A binder to this site on the phage-derived Gp49-like protein from Bacteroidota faces a mixed chemical problem: a strand and its neighbouring helices expose aliphatic and aromatic side chains among lysines and acidic residues. The binder here is a 124-residue nanobody, numbered sequentially along its chain rather than by an antibody scheme. All structures, and all judgements of whether a swap strengthens, weakens or preserves binding, are computed rather than measured.

Target: MNESSDVRKVIIFGEHFWEFYNAQTPKIKERINWTIKLIKTVERVPTKYLKNITGTTLYEMRMISGTNIYRIFCFFDKGKLVVVLNGFQKKSQKTPKNEIKLAEKLQKQYYDEQN

Starting nanobody: QVQLQESGGGLVQAGGSLRLSCATSTHRIGYYAFAWFRQAPGKEREFVAVLSHDGESTDYANSVKNRFTISRDNAKNTVYLQMNSLKPEDTAVYYCAAENLLFISTDPEEYDNWGQGTQVTVSS

Folding the sequences together gives this model.
């Protein structure tokens, strides 16, 4: 009998998330881990932590440490699977267009590899 | 995406030991969680052991705790399953699995990369 309380599966696609993650302090890594665990275990994730990017199928995981703002892009594949793509520290009020374009490229690459 | 090849299976007497190896391709081993599963004839594939991407967390099926140990050698790109105090009920085909995961998982559906399996037979 499966005894997991998880409501979603979370995988990472490619290497961009890892390059970001491995560059972070232990404190920030713990914040990222906590946010991903929240996404895995909580049926309705508050928009404080996970929000759709308007006009896209992408979502951003949202984290703050002091005045530092971090974002991780992901998307949902077939409902219960979350695919994590890239992460970055946000340096302005607007999400950088190049990070959105990277996430869209990675998402397309993910689907291309499914065929 | 990562290619896996198990080896080290064979016939062993009850109470004996075996060490299984899972050779991985040249992908970055530190991005992957690795797990061993096994399947006896007529049964579903069942979880045996799992090792986190950074090598610091493990979990084991209750039936193998304190007898089996999962480990890896980053320099050799190889994951191991040390099996001690083997019992006839450990007889199965053993599979190595991997997935790009932040956290360990015991659910075979979370793994998309599988080896072909290696037979372990424990005689009484």
């Amino acid at each position: 009998m499966n005894e997991s309380s998880d409501v979603r599966k979370v995988i990472i696609f490619g290497e961009h998330f890892w390059e970001f993650y491995n560059a972070q302090t232990p404190k920030i890594k713990e914040r990222i881990n906590w946010t991903i665990k929240l996404i895995k275990t909580v049926e309705r994730v508050p928009t404080k932590y996970l929000k759709n990017i308007t006009g896209t199928t992408l979502y951003e995981m949202r984290m703050i440490s002091g005045t530092n703002i971090y974002r991780i892009f992901c998307f949902f594949d077939k409902g219960k699977l979350v695919v994590v793509l890239n992460g970055f520290q946000k340096k302005s009020q607007k999400t950088p267009k190049n990070e959105i374009k990277l996430a869209e490229k990675l998402q397309k690459q993910y689907y291309d590899e499914q065929n | 995406q990562v290619q896996l090849q198990e080896s080290g299976g064979g016939l062993v007497q009850a109470g004996g030991s075996l060490r299984l190896s899972c050779a991985t391709s040249t992908h970055r081993i530190g991005y992957y969680a690795f797990a061993w599963f096994r399947q006896a004839p007529g049964k579903e594939r069942e979880f045996v052991a799992v090792l986190s991407h950074d090598g610091e967390s493990t979990d084991y099926a209750n039936s193998v705790k304190n007898r089996f140990t999962i480990s890896r050698d980053n320099a050799k790109n190889t994951v191991y399953l040390q099996m001690n105090s083997l019992k006839p009920e450990d007889t199965a085909v053993y599979y190595c699995a991997a997935e790009n995961l932040l956290f360990i998982s015991t659910d075979p559906e979370e793994y998309d990369n599988w080896g072909q399996g290696t037979q372990v037979t424990v005689s009484s």

At the start, the nanobody's CDR3 lies against the target's strand at Ile11 and Ile12 and reaches the helices around Trp18 and Ile36, with its glutamates meeting Lys9 and Lys40. CDR1 and CDR2 also touch target Trp18.

The first candidate, T106R in CDR3, leaves predicted binding about the same. Thr106 has no stable partner, while the arginine reaches the target's Met1. A contact with a chain terminus is probably worth little, and the starting design remains the running best.

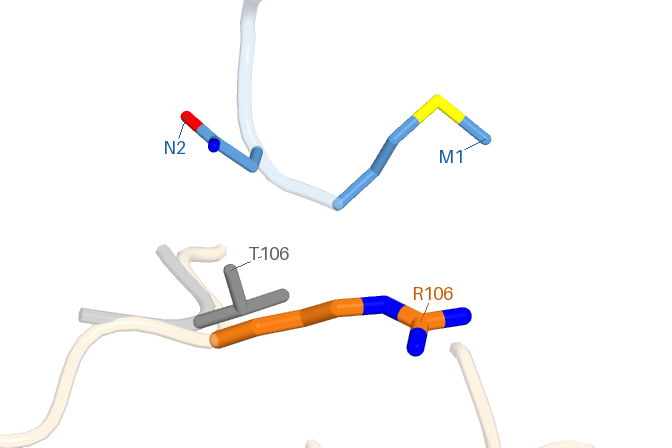
T106R beside target Met1 and Asn2, with the old side chain gray, the new one orange and target residues blue. Each close-up shows one of several predicted models, with close polar atoms joined by dashes; the text follows the consensus of the predictions, so the two can differ.

L102W in CDR3 is expected to reduce affinity greatly. Leu102 nestles among the target's Trp18, Tyr21, Asn33 and Ile36, and with tryptophan there the nanobody cannot be placed reliably. The indole is probably too large for this space between helices.

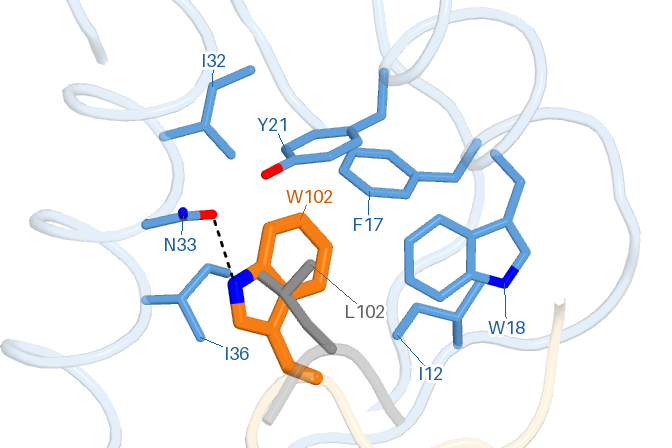
L102W among target Trp18, Tyr21, Asn33 and Ile36.

With L101R, one position earlier, predicted binding is essentially unchanged. Leu101 rests on target Ile11; the arginine instead sits near the like-charged Lys40, which loses its salt bridge to the nanobody's Glu110. These changes look unfavorable, so the contacts do not explain the tolerance. Leucine stays.

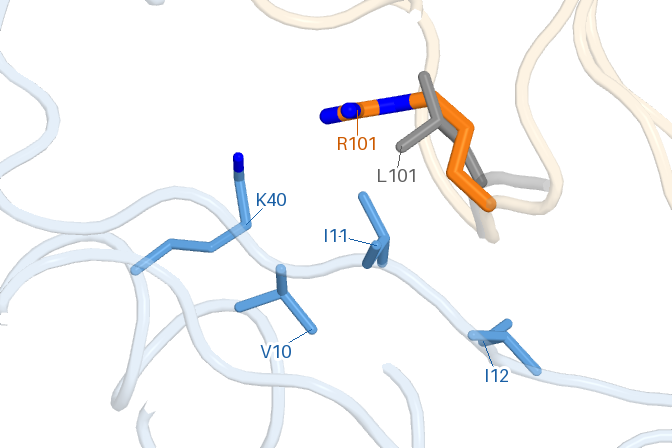
L101R near target Ile11 and Lys40.

Predicted binding is far weaker with L102R. The leucine's contacts with the target helices give way to a complex too uncertain to interpret. A long, charged side chain presumably pays heavily for shedding water in such a nonpolar pocket.

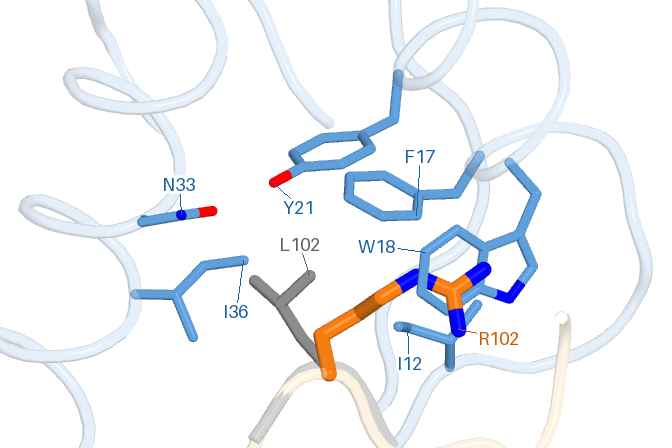
L102R laid onto the earlier design's pose, among target Trp18, Tyr21, Asn33 and Ile36.

D112R, late in CDR3, is expected to enhance affinity. Asp112 makes no lasting contact, whereas the arginine grazes the target's Ile11, Tyr110 and Gln114. Longer reach or the reversed charge may contribute, though such light contacts hardly settle the reason. The swap is carried forward in the running best.

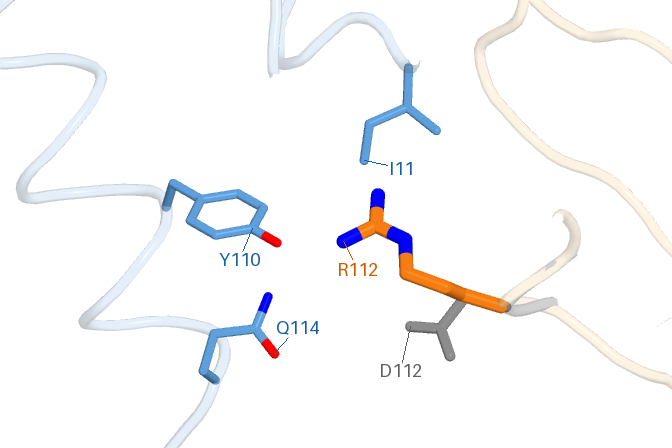
D112R with target Ile11, Tyr110 and Gln114.

On that background, the CDR3 swap D107F is expected to hurt. Asp107 lightly touches target Lys9, and the phenylalanine finds no consistent partner. The nanobody's Glu109 also slips from a salt bridge with Lys9 to simple packing, while its Arg28 gains packing against target Glu15. Removing negative charge near the lysine is a plausible cost.

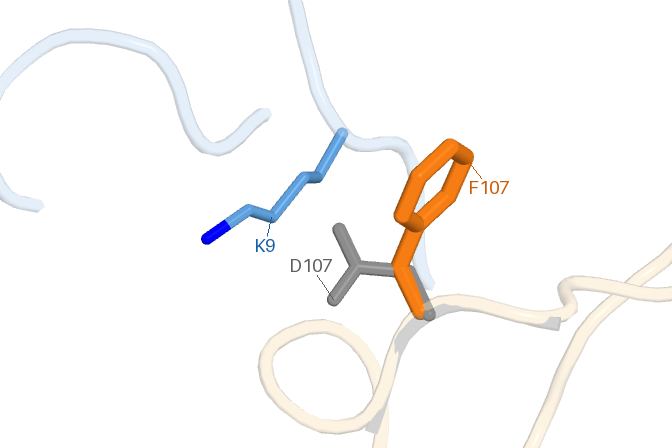
D107F beside target Lys9.

L102F makes predicted binding much weaker. The ring keeps the leucine's partners and adds the target's Ile12 and Phe17, but the neighbouring Leu101 comes off target Ile11. Additional contacts need not mean a better fit: as with tryptophan, the bulk seems more than this pocket can comfortably take.

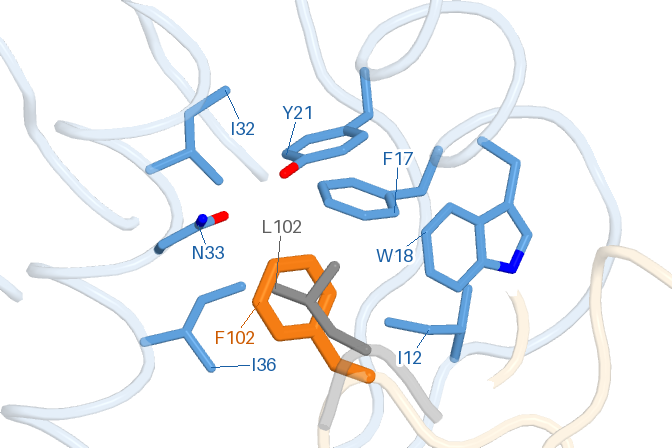
L102F among target Ile12, Phe17, Trp18, Tyr21 and Ile36.

E110F in CDR3 is expected to reduce affinity. Glu110 lies against target Lys9 and pairs with Lys40, although it is close to the acidic Asp6. Phenylalanine keeps only the Lys9 contact, and new contacts from nanobody Arg28 to target Glu15 and from Thr106 to target Glu3 do not compensate. The lost salt bridge may matter, but L101R loses it without apparent cost, so a nonpolar ring in charged surroundings may also be at fault.

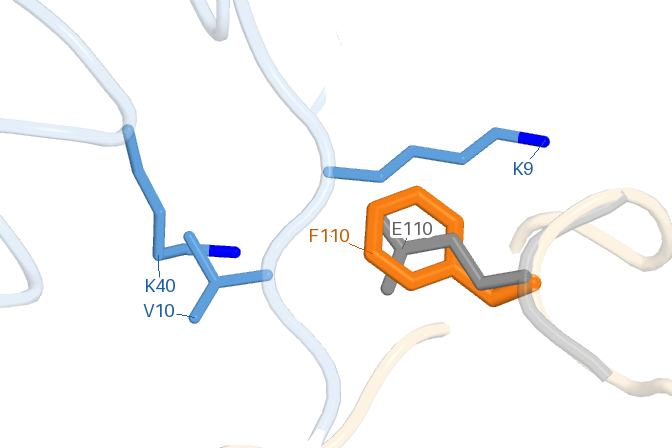
E110F with target Lys9, Val10 and Lys40.

For L101W, predicted binding is far weaker. The tryptophan spreads beyond target Ile11 to Val10, Ile12 and Lys40. Meanwhile the nanobody's Glu99 leaves Ile11, and its Asn100 loses its hydrogen bonds to the Ile12 backbone. Since flexible arginine is tolerated here, the likely trouble is a rigid, broad ring prying the loop off the strand.

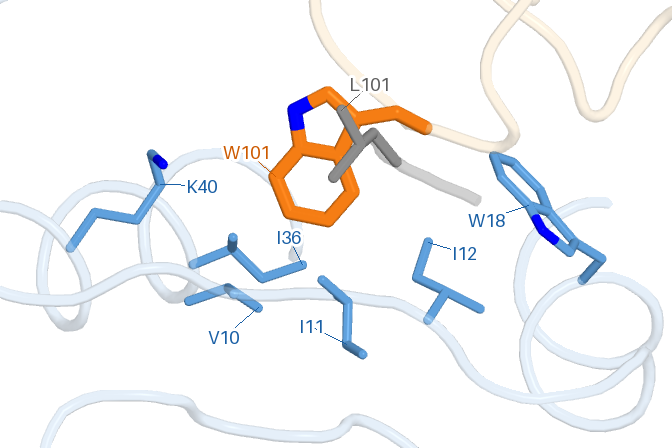
L101W against target Val10, Ile11, Ile12 and Lys40.

N100R, in the same stretch of CDR3, is expected to hurt badly. Asn100 packs against target Ile12, pairs with it backbone to backbone, and also hydrogen-bonds to Trp18 and the main chain of Ile12 and Gly14. Arginine keeps the packing and backbone pairing but loses the other bonds, and nanobody Leu101 loses target Ile11. Its polar end probably reaches too far to replace the amide.

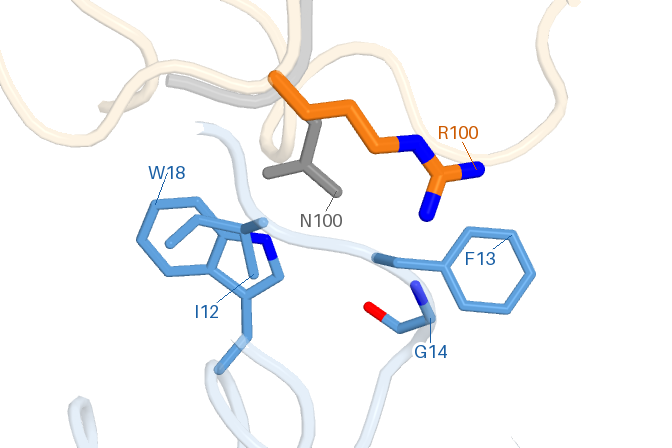
N100R with target Ile12, Gly14 and Trp18.

N100I is expected to reduce affinity sharply. No dependable arrangement of the complex emerges, so the new contacts are unknown. Isoleucine is near asparagine in size, but its branched hydrocarbon cannot hydrogen-bond, which suggests that polarity matters here as well as fit.

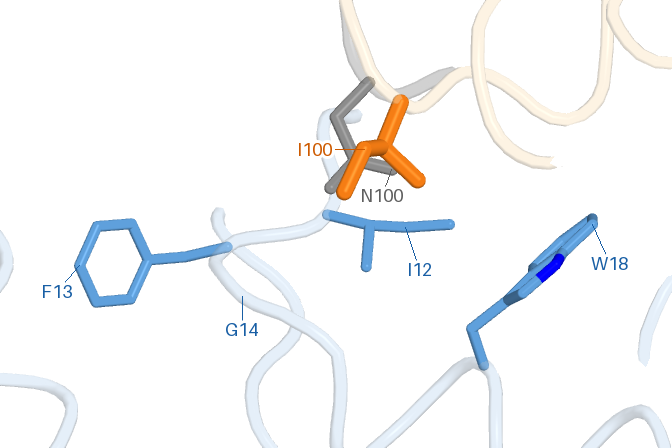
N100I with target Ile12, Gly14 and Trp18.

In CDR1, Y31V is expected to leave affinity about where it is. Valine touches target Glu15 and Trp18 as the tyrosine does, and nanobody Arg28 gains packing against Glu15. A modest nonpolar surface appears sufficient, but the running best keeps tyrosine.

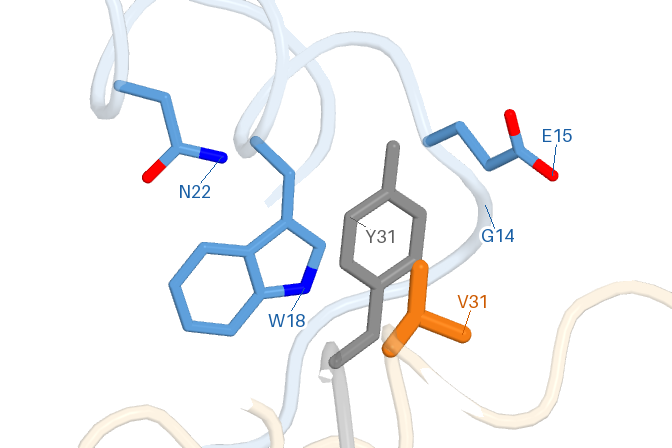
Y31V beside target Glu15 and Trp18.

R28N, also in CDR1, makes little difference to predicted binding. In the running best, Arg28 forms a salt bridge with target Glu15, which the shorter asparagine only brushes. Competition from water may leave that ion pair little net value. The swap is not kept.

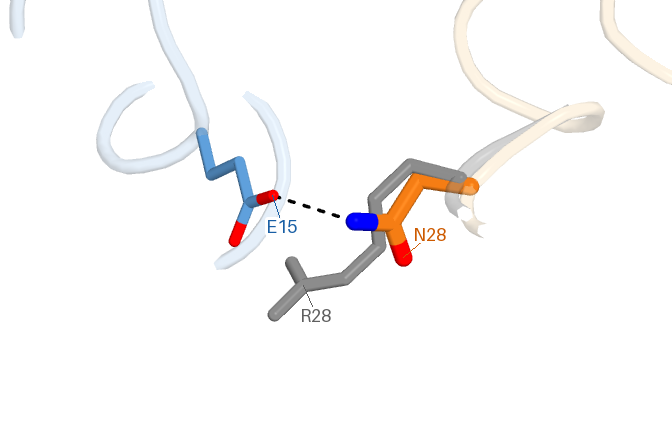
R28N beside target Glu15.

Predicted binding holds steady with Y31F. Phenylalanine preserves the contacts with target Glu15 and Trp18, so the hydroxyl looks dispensable, in agreement with the valine candidate. Tyr31 again stays.

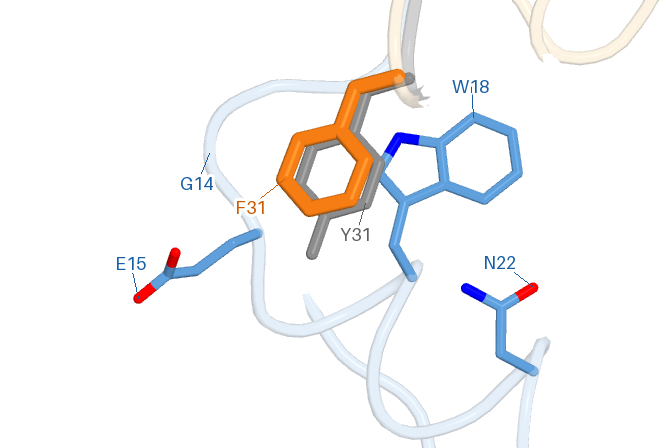
Y31F beside target Glu15 and Trp18.

E109D in CDR3 is expected neither to help nor to hurt appreciably. The shorter acid trades a salt bridge with target Lys9 for a glancing contact. Negative charge in the vicinity may be enough without exact pairing, and the running best is unchanged.

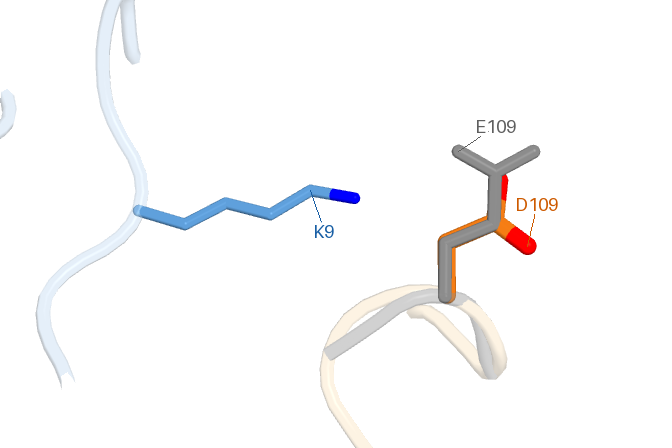
E109D beside target Lys9.

With N100S, predicted binding is stronger. Serine retains the backbone pairing and packing with target Ile12 and the hydrogen bond to Trp18, while giving up asparagine's additional bonds to the Ile12 and Gly14 main chain. Elsewhere, nanobody Thr106 gains a hydrogen bond to target Glu3. Taken with arginine and isoleucine, this suggests that the position needs a compact polar partner for Trp18, and that a smaller one may let the loop settle better. The swap is kept.

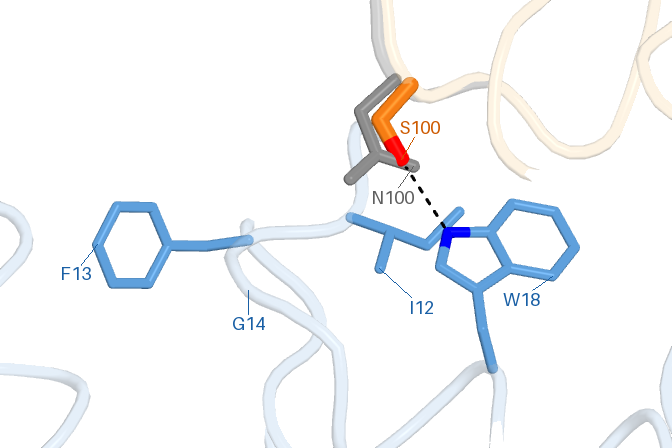
N100S with target Ile12, Gly14 and Trp18.

The best design overall is therefore N100S+D112R, whose predicted binding is much stronger than that of the starting nanobody and whose interface is modelled with confidence.

Final nanobody: QVQLQESGGGLVQAGGSLRLSCATSTHRIGYYAFAWFRQAPGKEREFVAVLSHDGESTDYANSVKNRFTISRDNAKNTVYLQMNSLKPEDTAVYYCAAESLLFISTDPEEYRNWGQGTQVTVSS

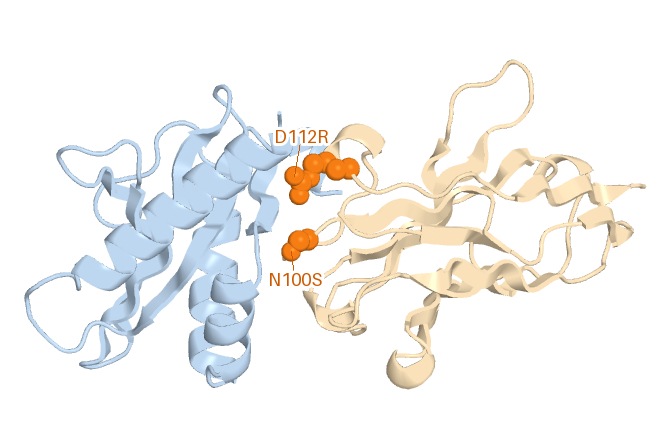
The whole final complex, with the target pale blue, the nanobody pale orange and the N100S and D112R side chains as orange spheres.

The predictions favor a binder whose CDR3 carries the interface through positions 99 to 103. Position 100 should be small and polar, with serine the best tried, pairing with the target's Ile12 backbone and hydrogen-bonding to Trp18. Position 102 prefers leucine in the pocket between the helices. Position 101 accepts leucine or arginine, and Phe103, never varied, covers target Asn33, Ile36, Lys37 and Lys40.

Around that core, the predictions favor arginine over aspartate at 112 and acidic residues at 107, 109 and 110 near target Lys9, although the exact pairing shifts, with Asp107 holding the salt bridge in the final model. CDR1 positions 28 and 31, like 106 in CDR3, tolerate the swaps tried. The things to avoid are aromatic rings or arginine at 102, tryptophan at 101, a long or nonpolar side chain at 100, and phenylalanine in place of the acids at 107 and 110.